A phenylalanine on a loop of the target lay against two helices of the starting binder, surrounded by their side chains. The target was a transglutaminase-like domain-containing protein from Eubacteriales, and the design was a three-helix minibinder of 64 residues. Every structure and binding effect here was inferred by computation, not observed in an experiment.

The target sequence: MKLDEAINLCRGTGLSGWEMVGYVNRLVNENMEYSVDIPFTMHRKAFQIGKGYCVQQAFCVRDILKTLGYRVQLVYCRKAIFKDTGTTSGHTWCRVSIDKKEQNVCSCHSDNYPGKVNFIPVSKVRKYAGPIVIGGYLGSIPVCFKRMVAGSR

The starting binder: MTEDEKREETIRKTAKEMFKLQKKGKLGSPQDIIHFLAIILNAASEEEFEKLLEEVKAIVKAVQ

Computed backbone of the complex, before any changes:
């Protein structure tokens, strides 16, 4: 399914508000198998292929909801603990606002719905449009290497 | 080639270089590399994409 076809399907439901947000979240979850196989494919193409990981799915949810007229902010953190597995990784998802109510929205797990996610952020949650802390990810290599690089600048 | 395909190719080349550095112990986890580059790939504008990519390339050069 193309992303534009999914948008038209959502419009055809007649849903609104949080019911529409829930429908979109479930639609992306059902259309996209969670996978890190094609991580450097643009999210629209990944949606059409039918697989993607947290970044690709979050951008799909964001684009569908923004096109439908909802206020959506894409967010990420370096470290989140996943409640079902106890594993820890970086994660990207959406925050949706309707009438001053803000809810976390993540399509990456079938049990998720607006306001319920399967993870707990344990590092700072950042807005996509804000500063991206690239140095934090890349500069986490041993301090001795970082000091050698700084000395050669 | 479309603009999206150009971004994808650029990011894949950058990732390949970063994975080589990661295998030499000069960069952190491959999952962090993938997560960060995927965020950059989907930047809202070409200006923002180029700015973020320039930051990555500067760090990669500094680590070598």

That phenylalanine was Phe40. Beyond it, the binder's second helix reached target Tyr53 and Val55, and a helical patch around target Ile134 and Tyr137. Each round made one substitution in the reference, meaning the best design so far.

## Round 1: Lys26Phe

With Lys26Phe, predicted affinity was lower, and the starting design remained the reference. Neither side chain at this binder loop position made steady contact with the target, so the contacts left the loss unexplained.

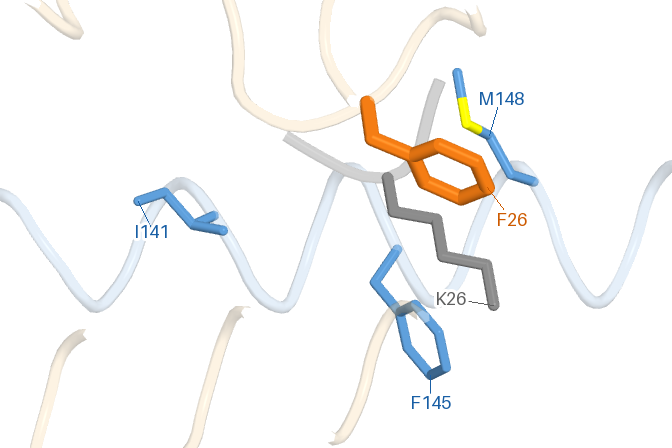
Lys26Phe, with the old side chain in gray, the new one in orange, and target Ile141, Phe145 and Met148 in blue. Dashes in these pictures mark polar contacts in a single prediction; the description keeps to bonds found in a majority of the models.

## Round 2: Gly28Leu

Gly28Leu brought a large predicted loss and was dropped. The loop glycine had only grazed target Ser140 and Ile141, and with leucine the binder could not be placed reliably. Perhaps the loop needed glycine's backbone freedom, or lacked room for a side chain.

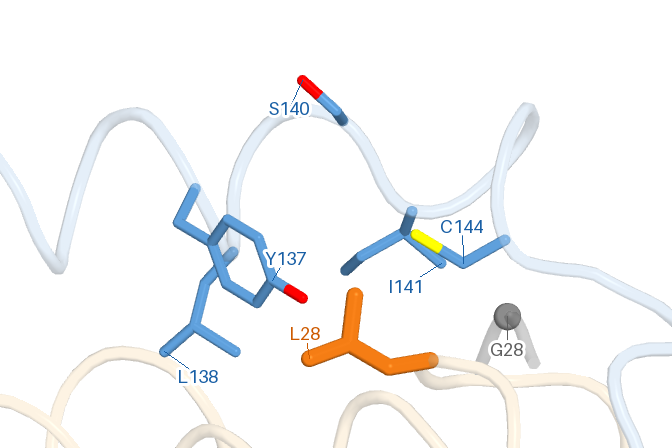
Gly28Leu near target Ser140 and Ile141.

## Round 3: Ala38Asp

Ala38Asp made the modelled interaction stronger and became the reference. Alanine, in the second helix, had rested against target Tyr53 and Val55. Aspartate lay against target Phe40 and Tyr53, hydrogen bonding to the backbone of the former and to the tyrosine as well.

Binder Phe19 also reached target Phe40, while binder Ile34 let go of target Pro39 and Tyr53. The likely lesson was that this aromatic corner offered polar partners that a methyl group could not use.

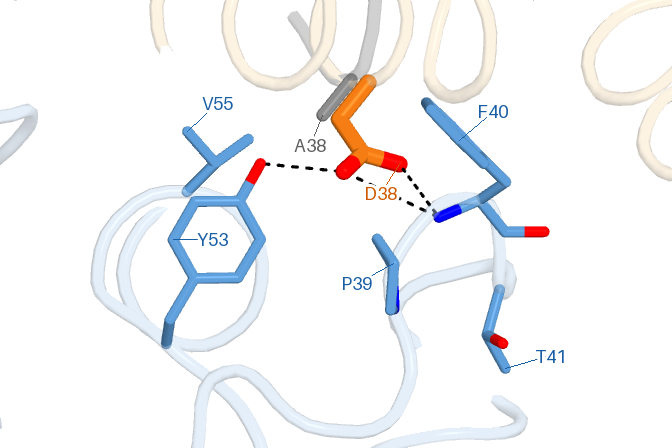
Ala38Asp among target Phe40, Tyr53 and Val55.

## Round 4: Asn42Trp

Predicted affinity was far lower with Asn42Trp, so asparagine stayed. From the end of the second helix, it had hydrogen bonded to both the backbone and side chain of target His43 and touched target Phe59. Tryptophan left the binding arrangement uncertain, probably being too bulky and unable to replace those bonds.

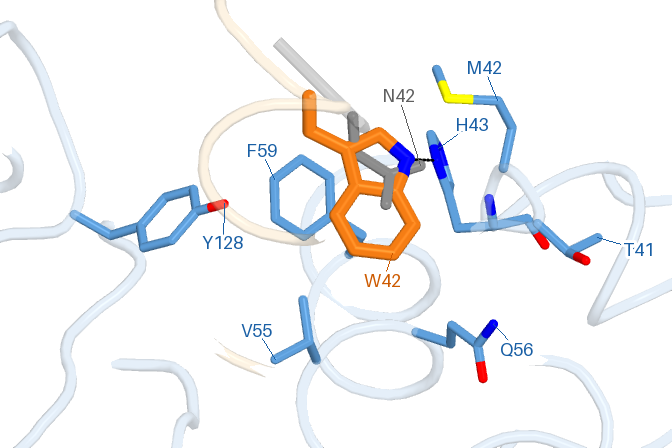
Asn42Trp beside target His43 and Phe59.

## Round 5: Glu8Tyr

Glu8Tyr made the modelled interaction much weaker and was set aside. This first-helix glutamate had lain against target Thr41 and Met42, with a hydrogen bond to the methionine's backbone and a salt bridge to target Lys45. Tyrosine gave no dependable complex. Its ring may have fitted poorly, though this round could not separate added bulk from lost bonds.

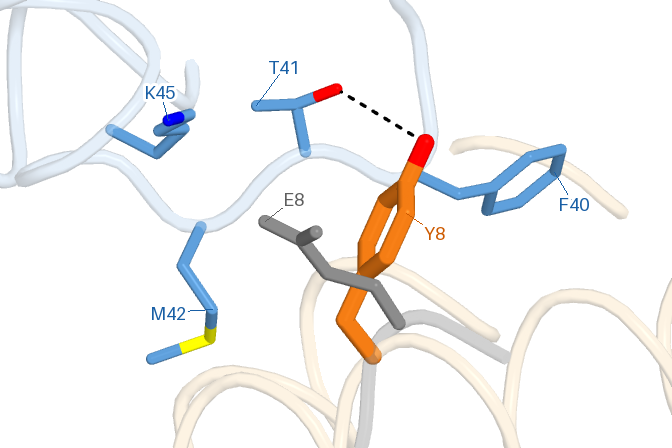
Glu8Tyr with target Thr41, Met42 and Lys45.

## Round 6: Ala62Leu

Ala62Leu left predicted affinity about level, and the reference stood. Alanine, late in the third helix, had no lasting target contact. Leucine's backbone hydrogen bonded to target Arg147, and binder Phe36 picked up target Tyr76, but these additions brought no evident benefit.

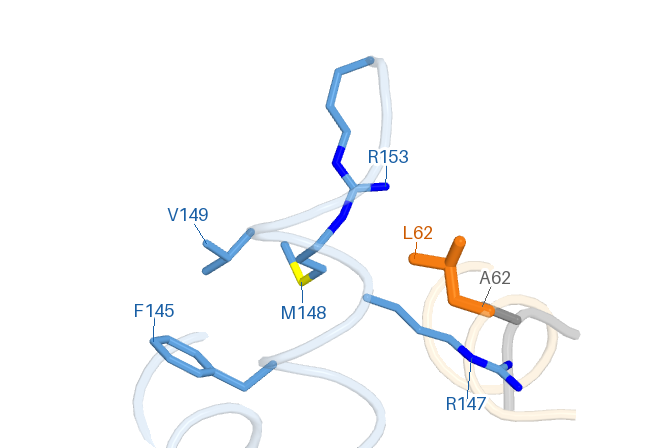
Ala62Leu near target Arg147 and Met148.

## Round 7: Asp4Leu

Asp4Leu produced a large predicted loss and was discarded. Both residues touched target Met42 from the first helix, but with leucine the binder shifted: its Glu8 left target Thr41, and its Asn42 met target Met42. An acidic residue may have mattered because negative charge stabilizes the start of a helix, or because target Arg44 and Lys45 were nearby.

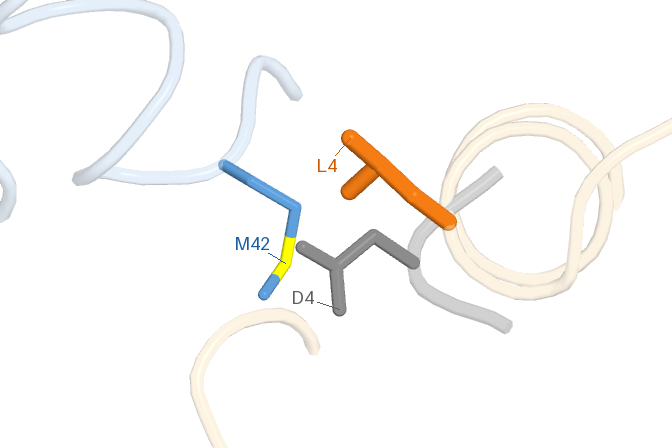
Asp4Leu beside target Met42.

## Round 8: Phe36Ala

After Phe36Ala, the modelled interaction was about as strong as before, and the reference was unchanged. The second-helix phenylalanine had covered target Val133, Ile134 and Tyr137, whereas alanine reached only the tyrosine. The binder resettled, bringing its Met18 onto target Leu138 and its His35 into a hydrogen bond with target Tyr137, which may have compensated.

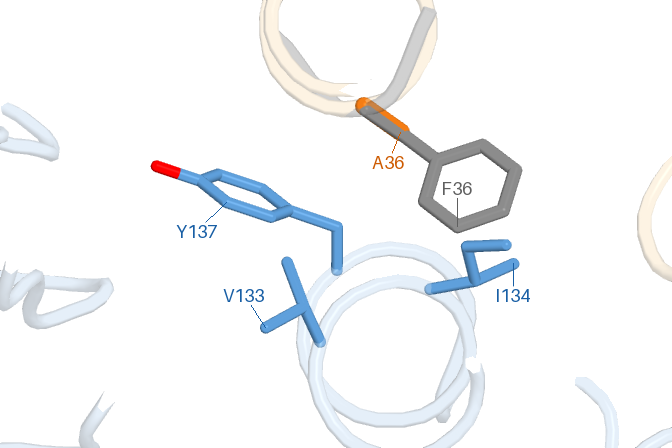
Phe36Ala facing target Val133, Ile134 and Tyr137.

## Round 9: Lys61Ala

Lys61Ala gave neither a predicted gain nor a loss and was not kept. That was consistent with a third-helix position where neither residue steadily engaged the target.

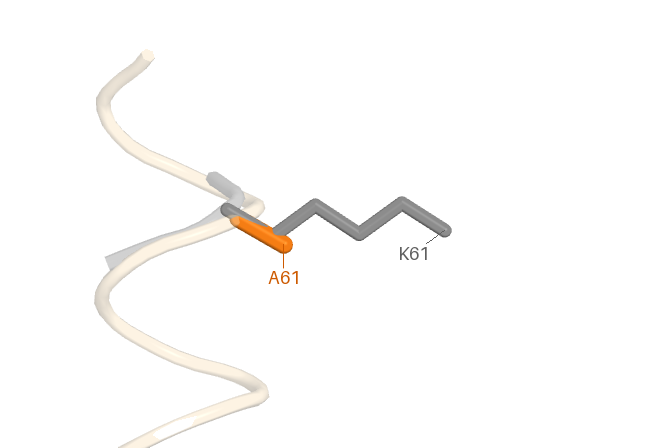
Lys61Ala, with no target residue close enough to draw.

## Round 10: Leu41Ser

With Leu41Ser, predicted affinity was much lower, and leucine was retained. From the second helix it had nestled against target Phe40, Thr41 and Met42. The serine variant could not be positioned with confidence, suggesting that a small polar group was a poor replacement for hydrophobic cover over this loop.

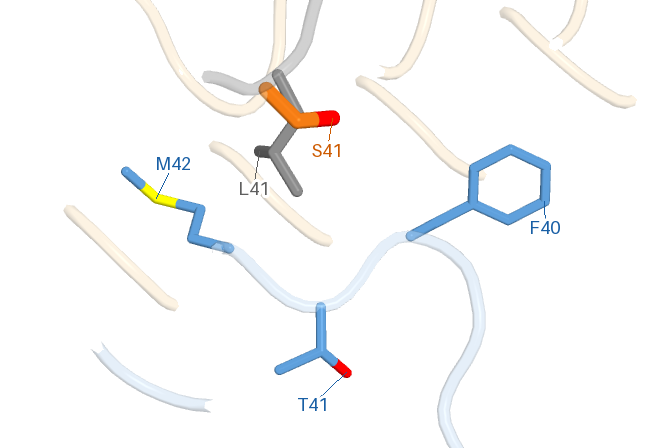
Leu41Ser with target Phe40, Thr41 and Met42.

## Round 11: Ala62Met

Ala62Met made little difference to predicted affinity, so alanine remained. Neither residue held a target contact. Elsewhere, binder Phe36 gained target Tyr76 and Gly136, and binder Ile59 gained target Tyr137, but again extra contacts did not amount to a better design.

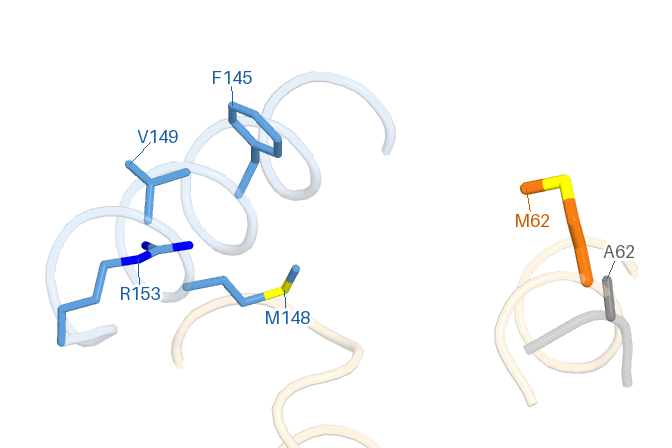
Ala62Met near target Phe145 and Met148.

## Round 12: Lys26Leu

The modelled interaction held steady with Lys26Leu, which was not adopted. In this reference the loop lysine touched target Cys144. Leucine gave up that contact, which apparently contributed little.

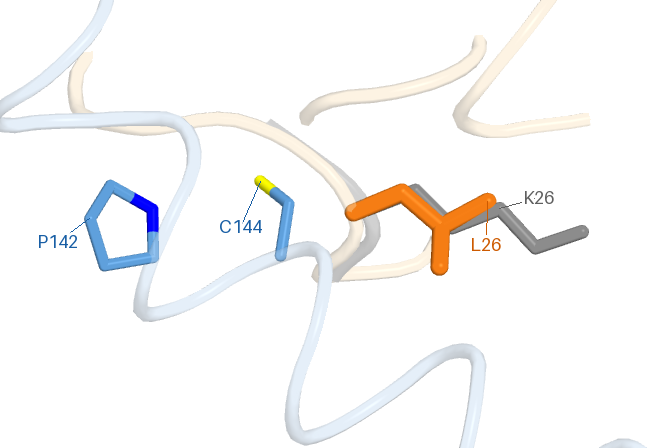
Lys26Leu near target Pro142 and Cys144.

## Round 13: Phe36Leu

Phe36Leu brought a predicted gain and joined Asp38 in the reference. Like phenylalanine, leucine contacted target Val133, Ile134 and Tyr137, but the binder moved. Its Asp4 formed a salt bridge with target Arg44, and its His35 settled against target Tyr53 and Tyr137.

Leucine plausibly offered a useful middle size, allowing a better seating than the rigid ring while preserving the hydrophobic reach that alanine had lacked.

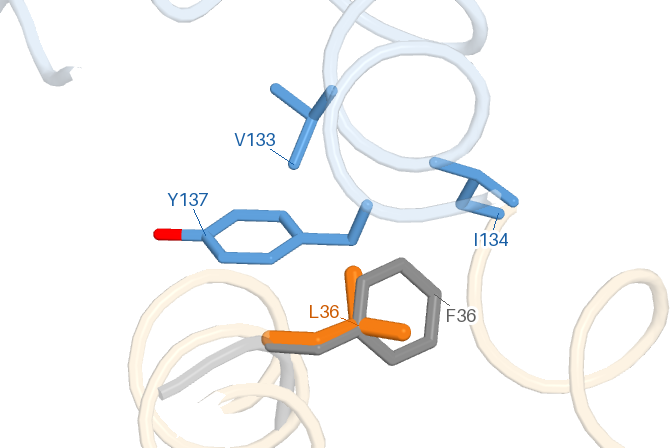
Phe36Leu facing target Val133, Ile134 and Tyr137.

## Round 14: Glu8Val

Glu8Val left predicted affinity essentially unchanged, and glutamate stayed. Valine merely brushed target Phe40 and Met42, giving up the backbone hydrogen bond and the salt bridge to target Lys45. Binder Asp4 also lost its bridge to target Arg44, and binder Arg12 its bond to the target Phe40 backbone. These polar links therefore seemed dispensable here, making bulk the likelier problem with tyrosine earlier.

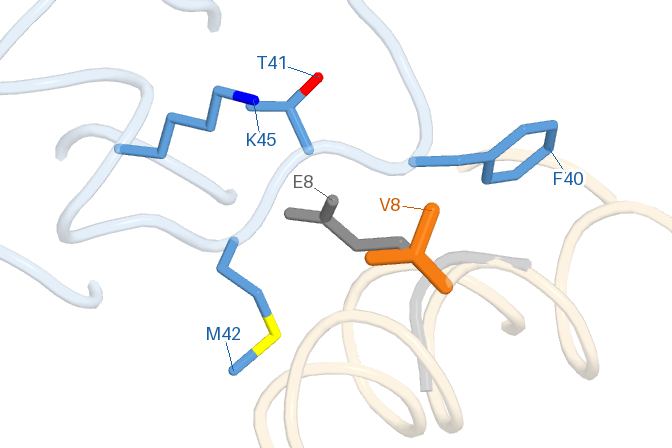
Glu8Val with target Phe40, Met42 and Lys45.

## Round 15: His35Asn

With His35Asn, the modelled interaction was much the same, and the reference stood. The second-helix histidine had touched target Tyr53, Val55 and Tyr137, while asparagine kept only the last. The ring's wider reach appeared to add little.

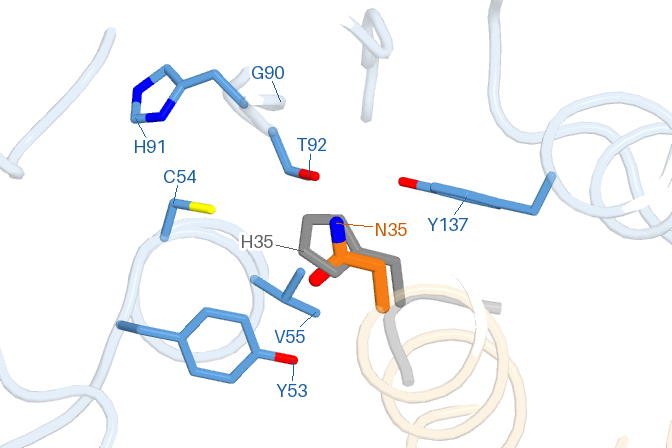
His35Asn among target Tyr53, Val55 and Tyr137.

## Round 16: Lys26Phe

Lys26Phe, now in a binder carrying Leu36 and Asp38, gave higher predicted affinity and became the reference. Lysine had only skimmed target Arg147, and phenylalanine found no steady partner, so the contacts did not explain the gain. The same substitution had brought a predicted loss in the first round, suggesting that its effect depended on the rest of the binder.

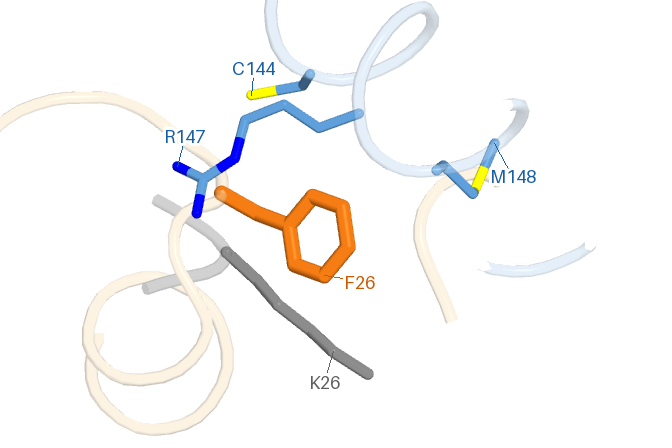
Lys26Phe near target Cys144, Arg147 and Met148.

## Round 17: Leu36Phe

Leu36Phe made the modelled interaction far weaker, so leucine was kept. It had spanned target Val133, Ile134, Tyr137 and Leu138, of which phenylalanine reached only Ile134 and Tyr137. Binder Gln31 lost its hydrogen bond to the target Gly90 backbone, and binder Asp32 lost both its salt bridge with target Arg78 and its contact with target Tyr137. The larger ring seemed to unseat the beginning of the second helix.

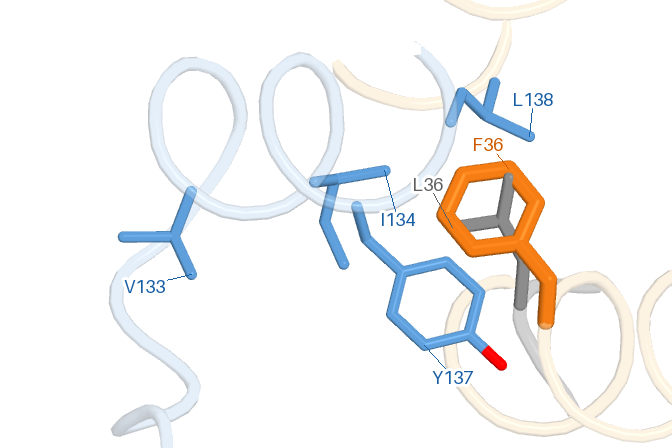
Leu36Phe facing target Val133, Ile134, Tyr137 and Leu138.

## Round 18: Asp38Ser

Asp38Ser led to a large predicted loss, and aspartate remained. Serine still hydrogen bonded to target Tyr53, but bonded to the backbone of target Pro39 instead of Phe40. Both it and binder Phe19 lost touch with target Phe40, and binder Gln31 lost its bond to target Gly90.

New contacts from binder His35 to target His91 and Thr92 did not make up the difference. Taken with the alanine comparison, this pointed to engagement of target Phe40 as aspartate's probable advantage.

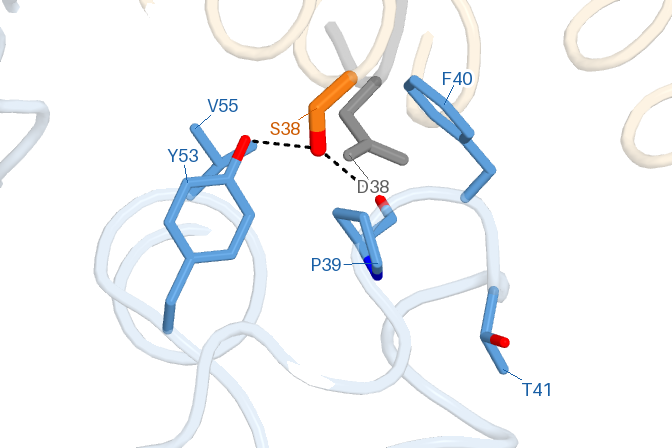
Asp38Ser among target Pro39, Phe40 and Tyr53.

## Round 19: Asp4Glu

Predicted affinity hardly moved with Asp4Glu, and the substitution was not carried forward. Both acids rested on target Met42. Since leucine had made that contact too, charge or polarity seemed more important here than exact length.

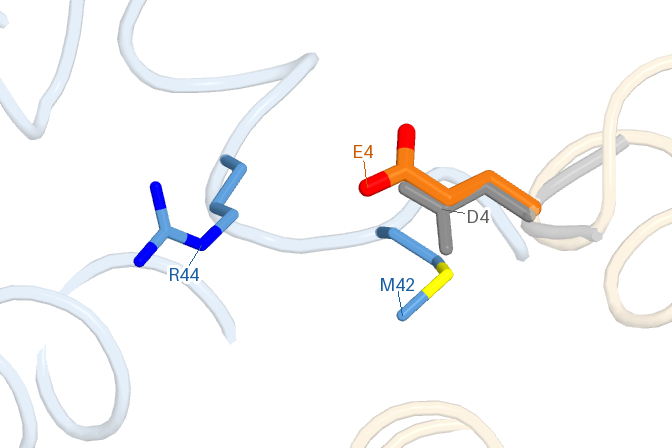
Asp4Glu beside target Met42 and Arg44.

## The resulting design

The best design overall was the reference from round 16, carrying Lys26Phe, Phe36Leu and Ala38Asp. Its predicted affinity was far higher than that of the start, and its interface was modelled with confidence.

Its sequence: MTEDEKREETIRKTAKEMFKLQKKGFLGSPQDIIHLLDIILNAASEEEFEKLLEEVKAIVKAVQ

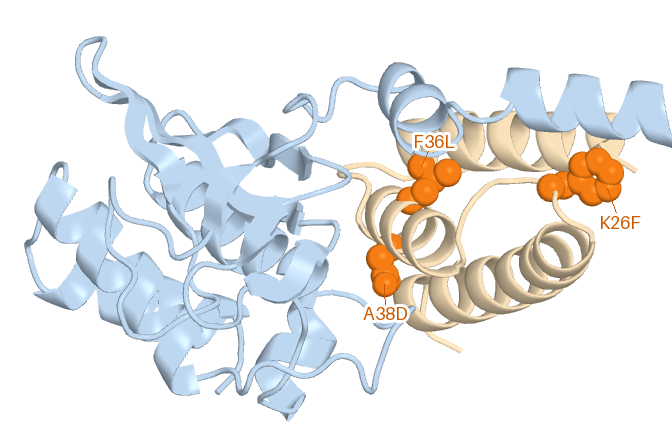
The whole final complex, with the target in pale blue, the binder in pale orange, and the side chains that differ from the start as orange spheres.

So what did this target want? The predictions favored a binder that enclosed target Phe40, using Ile11, Arg12, Ala15 and Phe19 from its first helix and Ile34, Leu37, Asp38 and Leu41 from its second. Of these, only positions 38 and 41 were varied. They called for an aspartate able to bond to both the target Phe40 backbone and Tyr53, and for a hydrophobic leucine over the loop.

The predictions also favored a medium aliphatic side chain at binder position 36, against the patch around target Ile134, along with asparagine at 42, glycine at 28 and an acid at 4. Binder Phe26 helped only in the later background, for no visible reason. Binder positions 35, 61 and 62 tolerated what was tried, and position 8 accepted valine.

What the predictions advised against was added bulk at binder positions 8, 28 and 42, phenylalanine at 36, leucine at 4, and side chains at 38 or 41 too small to hold on to target Phe40.